Client: The target is peroxiredoxin-2 from Pongo abelii: ASGNARIGKPAPDFKATAVVDGAFKEVKLSDYKGKYVVLFFYPLDFTFVCPTEIIAFSNRAEDFHKLGCEVLGVSVDSQFTHLAWINTPRKEGGLGPLNIPLLADVTRRLSEDYGVLKTDEGIAYRGLFIIDGKGVLRQITVNDLPVGRSVDEALRLVQAFQYTDEHGEGPCFASP

The starting design is a 78-residue minibinder: EPLSAEENFEAFKEEARRRYPNYEVKTRKFTDKEGNLGNVAYIVIGRRVFFAIAYGDKFEVYLAKDEKAFEEFLRSLQ

Structure prediction before any mutation:
Amino acid sequence: ASGNARIGKPAPDFKATAVVDGAFKEVKLSDYKGKYVVLFFYPLDFTFVCPTEIIAFSNRAEDFHKLGCEVLGVSVDSQFTHLAWINTPRKEGGLGPLNIPLLADVTRRLSEDYGVLKTDEGIAYRGLFIIDGKGVLRQITVNDLPVGRSVDEALRLVQAFQYTDEHGEGPCFASP
Amino acid sequence: EPLSAEENFEAFKEEARRRYPNYEVKTRKFTDKEGNLGNVAYIVIGRRVFFAIAYGDKFEVYLAKDEKAFEEFLRSLQ
Repeated sequence: ASGNARIGKPAPDFKATAVVDGAFKEVKLSDYKGKYVVLFFYPLDFTFVCPTEIIAFSNRAEDFHKLGCEVLGVSVDSQFTHLAWINTPRKEGGLGPLNIPLLADVTRRLSEDYGVLKTDEGIAYRGLFIIDGKGVLRQITVNDLPVGRSVDEALRLVQAFQYTDEHGEGPCFASP
Repeated sequence: EPLSAEENFEAFKEEARRRYPNYEVKTRKFTDKEGNLGNVAYIVIGRRVFFAIAYGDKFEVYLAKDEKAFEEFLRSLQ
């Protein structure tokens, strides 16, 4: 069946072209061994996508990096569309420069493997996945197209999982 | 291994044709301020122009809000 993303199991593997600091680079899940990964999907570049969410994750990239966590964005658009969007000023509906990679899921394999492909339109639902340093999937959020995810909640969850990794089960964490 | 600017330029054209099959991908040549020959590939989608530029070892991709902005951008390189 489509979608192999299950909490407590190895996250589905991937290899995709990403835009990283304005250049094209092949990115694989195995590149992130030893680090947490926040992998989030959005439907399309330029249309149907509110850039506010992507920009918010980019603005907080250093906060994630300090936790040993990388943040990756994914849509079904090509690396060329990603680069054009990054090169478009925010005033004109663009993203502007980003501090996080954008992965190109042109074949839809990544969206399909993570169970977020809306097959009738060939775009991704707004999924967010937290993968630990051993490559194990720890958290899944999937929203329908109109509702984005919270950067603060993603940060809170990474911190909480890291705390329990180090100390075992502890008190419930509030939002940081 | 990273693709060259020329390889990325050809890949852009192929992807644009595949993604936008009802639109024409056009090309033009230009000479930059330093005398280097360059190529631009572009597609007009509604009012906007989606385009890639290869010149020297550089490869860049942009979305211009309209044809006037696209022409101004190209002029700025020449």

Where do they meet?

Consultant: At a largely hydrophobic patch around target Phe80. The binder surrounds that ring with Ala11, Phe12 and Glu15 from its first helix, Phe50 from its third strand, and Phe59 and Val61 from its fourth. Target Phe24, Phe46 and Asn87 provide further contacts. All structures and binding effects here are a prediction model's presumably sensible guesses, not measurements.

Client: Trial 1 changes binder leucine 3 to proline in a loop and phenylalanine 9 to leucine in the first helix. Neither has a steady target contact. What happens?

Consultant: The pair ranks worse. The replacements also lack steady contacts, so the interface offers no explanation.

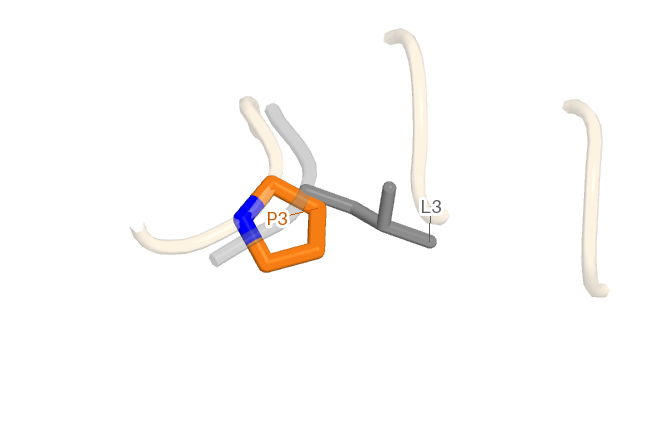
Leucine 3 to proline, old side chain gray and new orange, with no target residue (blue in other close-ups) near enough to draw. These views use one predicted model apiece and draw its polar contacts as dashes; a bond that most other predictions lack is treated as absent in the text.

Client: Trial 2 changes glutamate 1 to glycine, glutamate 15 to aspartate, leucine 37 to proline and glutamate 60 to asparagine. Only Glu15 touches the target, at Ser78 and Phe80.

Consultant: A large predicted loss follows, with no reliable placement of the binder. Proline lacks a backbone hydrogen-bond donor and may disrupt the second strand, though its effect is not isolated.

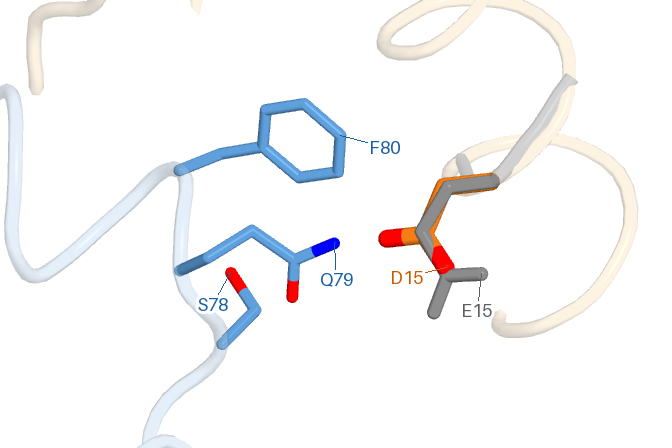
Glutamate 15 to aspartate near target Ser78, Gln79 and Phe80, with the old binder overlaid on the new pose.

Client: Trial 3 repeats glutamate 15 to aspartate and glutamate 60 to asparagine, adding serine 4 to threonine and phenylalanine 30 to isoleucine, at loop and strand positions off the interface.

Consultant: This is predicted to improve binding and becomes the working design. Asp15 hydrogen-bonds to target Ser78 while still touching Phe80, and Asn60, on the fourth strand, hydrogen-bonds to target Asn87. These bonds plausibly outweigh binder Arg19 now approaching the likewise positive target Arg108, but no single edit can take the credit.

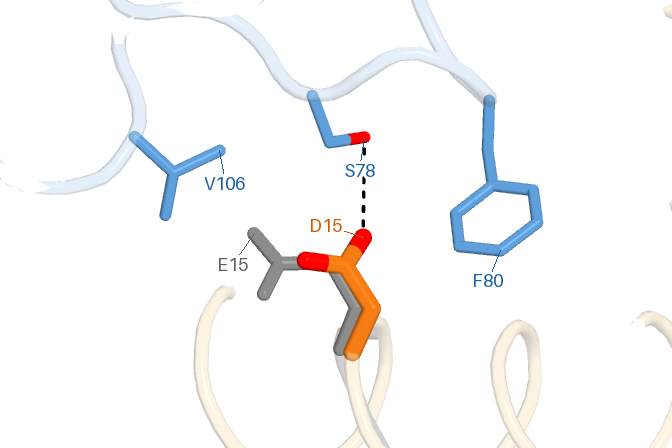
Glutamate 15 to aspartate beside target Ser78, Phe80 and Val106.

Client: Trial 4 changes alanine 11 to methionine, phenylalanine 12 to isoleucine and aspartate 15 to threonine, all against target Phe80, plus tyrosine 62 to histidine, against target Asn87.

Consultant: It ranks far worse, and the binder's position becomes uncertain. Reshaping so much of the pocket around target Phe80 probably spoils the fit.

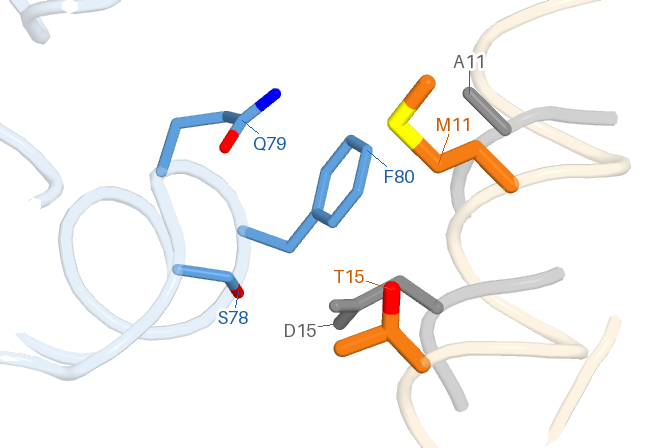
Aspartate 15 to threonine and alanine 11 to methionine, with target Ser78, Gln79 and Phe80.

Client: Trial 5 changes arginine 19 to histidine, near target Arg108, with asparagine 60 to tryptophan, valine 61 to isoleucine and tyrosine 62 to isoleucine. Those three strand residues contact target Asn87, Val61 through a backbone hydrogen bond. Val61 also nestles against target Phe80, Leu83 and Ala84.

Consultant: The set is predicted to impair binding severely. No dependable complex emerges, perhaps because extra bulk keeps the strand from lying against the target.

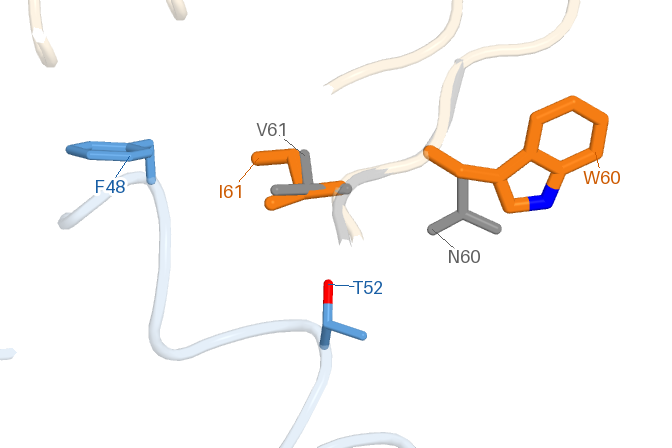
Valine 61 to isoleucine and asparagine 60 to tryptophan, with target Phe48 and Thr52 and the old binder overlaid on the new pose.

Client: Trial 6 changes asparagine 8 to valine, alanine 11 to leucine, valine 61 to tryptophan and leucine 63 to methionine. Asn8 rests on target Phe24, Leu63 on target Phe46, and the others on target Phe80.

Consultant: The predicted loss is large, leaving no trustworthy contacts. Tryptophan may be too big for valine's space, although any of the edits could contribute.

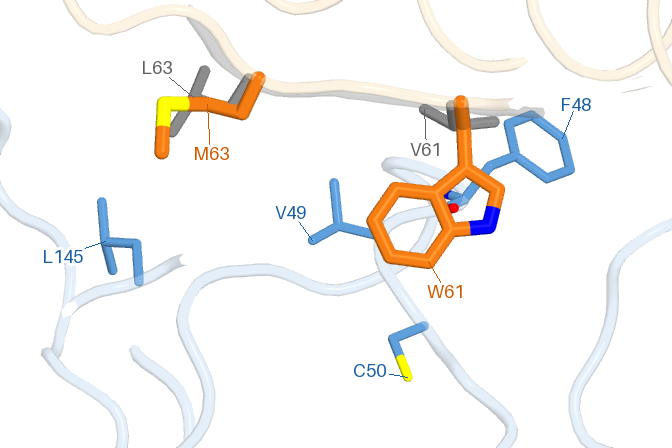
Valine 61 to tryptophan and leucine 63 to methionine, with target Phe48, Val49, Cys50 and Leu145 and the old binder overlaid on the new pose.

Client: Trial 7 pairs alanine 11 to leucine with aspartate 15 to glutamate. Both old residues touch target Phe80, and Asp15 bonds to target Ser78.

Consultant: Together they are predicted to diminish binding sharply, with no settled arrangement. The longer glutamate may forfeit that bond, but the starting design accommodates Glu15, so the combination may matter.

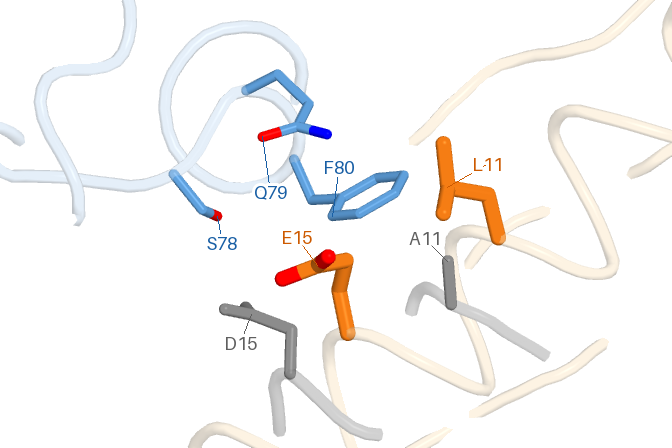
Aspartate 15 to glutamate and alanine 11 to leucine, near target Ser78, Gln79 and Phe80.

Client: Trial 8 changes asparagine 60 to glutamate and valine 61 to isoleucine, both at positions hydrogen-bonded to target Asn87.

Consultant: That ranks far worse, and the docking is unreliable. Since the starting design accommodates Glu60, suspicion falls on isoleucine crowding a snug site, possibly compounded by losing the Asn60 bond.

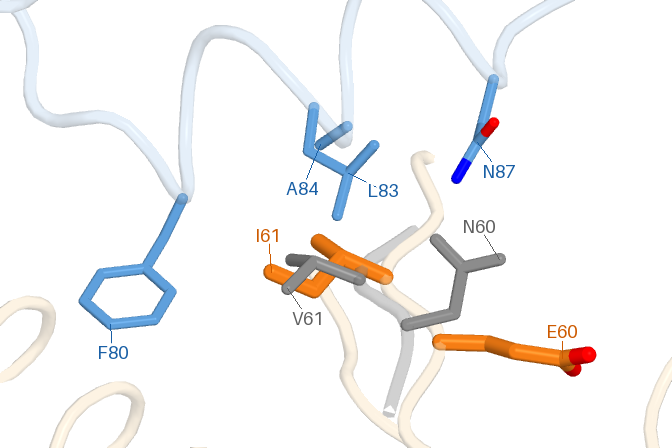
Valine 61 to isoleucine and asparagine 60 to glutamate, beside target Phe80, Leu83, Ala84 and Asn87.

Client: Trial 9 changes aspartate 15 to tryptophan and asparagine 60 to glutamine, replacing the partners of target Ser78 and Asn87.

Consultant: The pair is predicted to be tolerated, ranking about level, and is not kept. Gln60 preserves the Asn87 bond, as suits another amide. Trp15 lies against target Ser78 and Phe80, while binder Ala11 loses its Phe80 contact and binder Arg19 is no longer near target Arg108. Broader packing and less repulsion may offset the missing Ser78 bond.

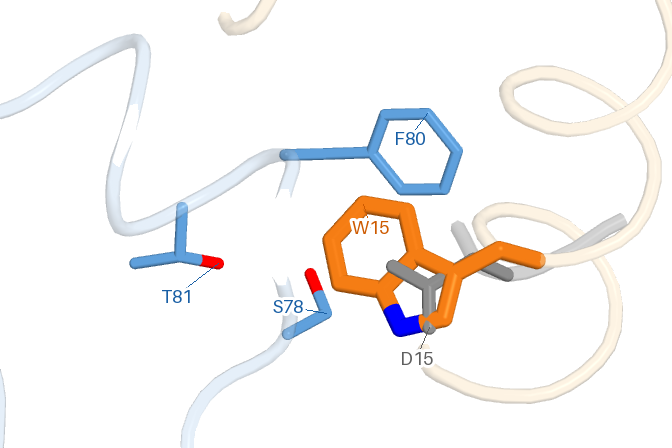
Aspartate 15 to tryptophan, with target Ser78, Phe80 and Thr81.

Client: Trial 10 changes alanine 11 to leucine, against target Phe80, and glutamate 14 to alanine, a helix position without steady target contact.

Consultant: A predicted gain makes this the working design. Leu11 touches Phe80 and probably covers the ring more fully. Ala14 stays off the interface but may steady the helix. Leu11 also appears in trials 6 and 7, so those losses seem to depend on the accompanying edits.

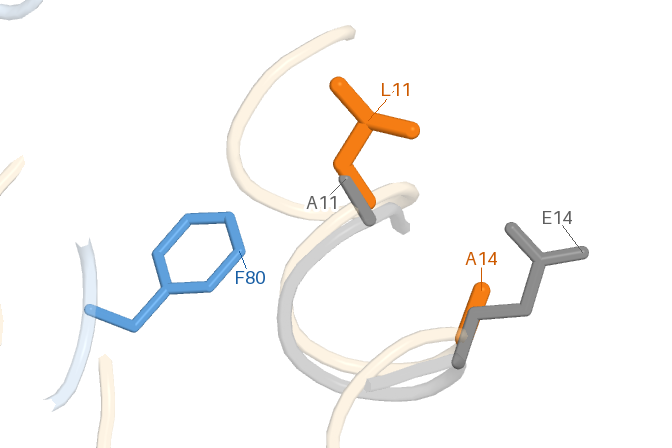
Alanine 11 to leucine and glutamate 14 to alanine, with target Phe80.

Client: Trial 11 changes arginine 19 to methionine, arginine 48 to valine, phenylalanine 50 to threonine and phenylalanine 59 to valine. Arg19 now bonds to the backbone of target Val76, and Arg48 grazes target Phe46. Phe50 meets target Phe80, Thr81 and Ala84, while Phe59 meets target Phe24 and Phe80.

Consultant: This is predicted to be highly damaging, and no clear binding mode remains. Removing two aromatic rings likely hollows out the hydrophobic center, though the arginine edits may matter too.

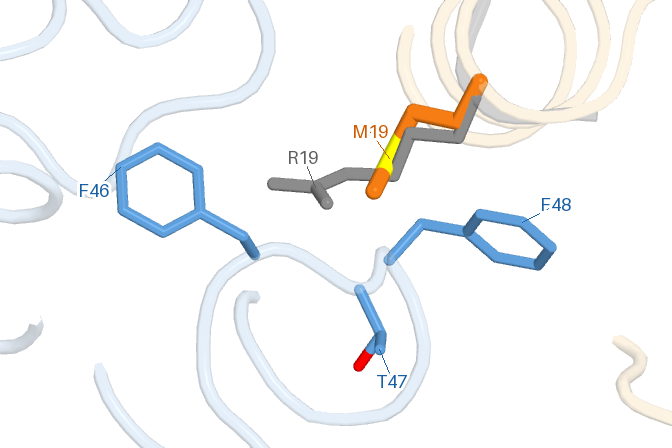
Arginine 19 to methionine, with target Phe46, Thr47 and Phe48 and the old binder overlaid on the new pose.

Client: Trial 12 changes lysine 29 to proline and isoleucine 53 to valine, strand positions with no lasting target contact.

Consultant: It ranks slightly better and becomes the working design. Neither new residue engages the target, so contacts leave this small gain unexplained.

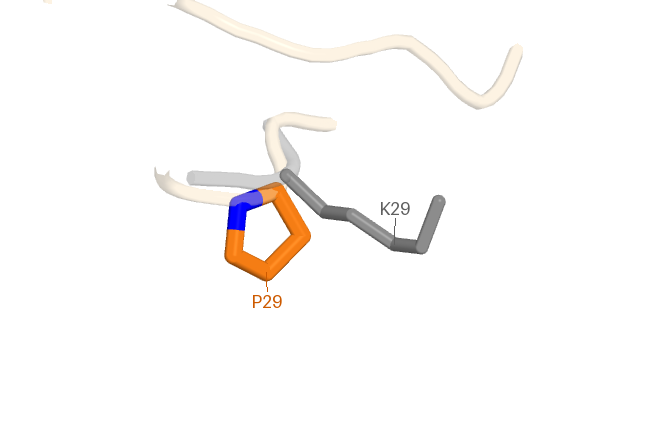
Lysine 29 to proline, with no target residue near enough to draw.

Client: Trial 13 changes asparagine 60 to tryptophan and tyrosine 62 to threonine. Both old residues contact target Asn87.

Consultant: Predicted binding suffers a steep loss, with no convincing placement. Giving up both the amide and the aromatic ring plausibly loosens the hold on Asn87.

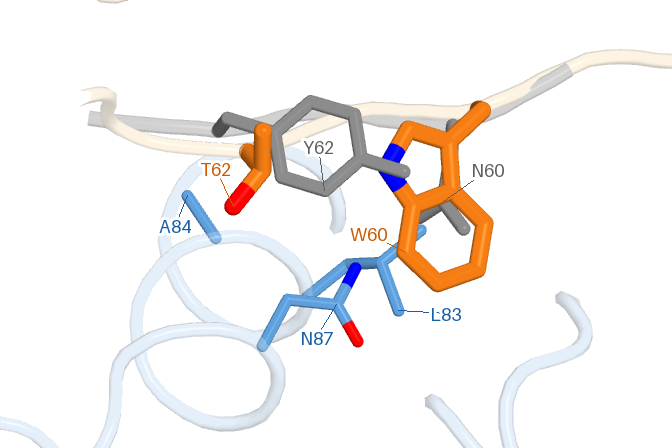
Asparagine 60 to tryptophan and tyrosine 62 to threonine, near target Leu83, Ala84 and Asn87.

Client: Trial 14 changes valine 61 to methionine, against target Phe80, Leu83 and Ala84, and leucine 63 to tyrosine, against target Phe46.

Consultant: The design ranks far worse, and its contacts cannot be trusted. Both replacements are larger, suggesting crowding along the fourth strand.

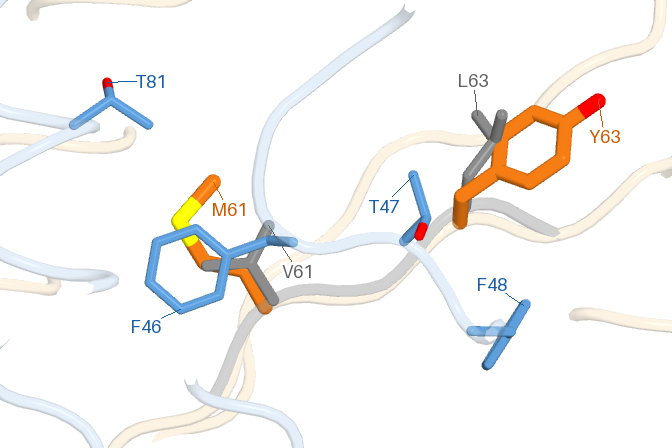
Valine 61 to methionine and leucine 63 to tyrosine, with target Phe46, Thr47, Phe48 and Thr81 and the old binder overlaid on the new pose.

Client: Trial 15 changes asparagine 22 to arginine in a loop and alanine 64 to lysine in the fourth strand, both off the interface.

Consultant: Predicted binding is essentially unchanged, so the working design stays. Neither replacement makes steady contact. Binder Arg19 gains packing against target Asp77 and Ser78, without evident benefit.

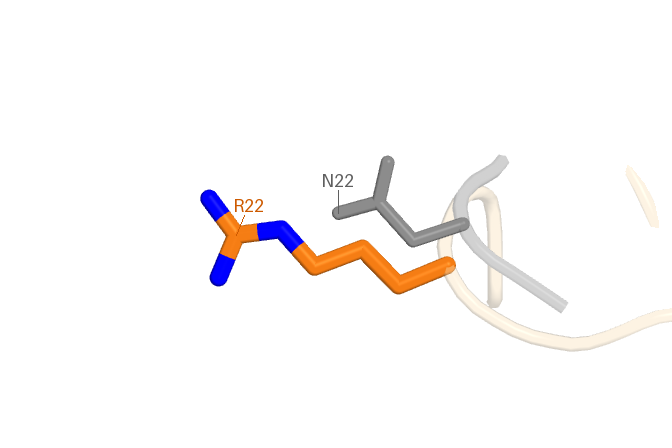
Asparagine 22 to arginine, with no target residue close enough to show.

Client: Which design is best overall?

Consultant: The one carrying the edits of trials 3, 10 and 12, which ranks far better than the start and has a confidently predicted interface: EPLTAEENFELFKADARRRYPNYEVKTRPITDKEGNLGNVAYIVIGRRVFFAVAYGDKFNVYLAKDEKAFEEFLRSLQ

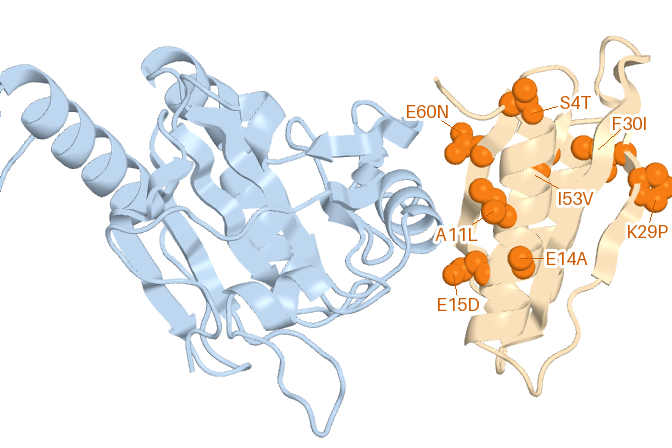
The final complex, target pale blue and binder pale orange, with side chains that differ from the start as orange spheres.

Client: What does this target want from a binder?

Consultant: The predictions favor a hydrophobic pocket for target Phe80, built from binder Leu11, Val61 and the aromatic Phe12, Phe50 and Phe59. At its flanks, binder Asn8 meets target Phe24 and binder Leu63 meets target Phe46.

They also favor polar partners at the rim: binder Asp15 for target Ser78, and an amide at binder position 60 for target Asn87, with binder Tyr62 alongside. Tryptophan at 15 appears tolerated together with glutamine at 60.

They disfavor designs that shrink the pocket's aromatics, replace Tyr62, put tryptophan at 60 or enlarge Val61, although each of these warnings rests on edits made in combination.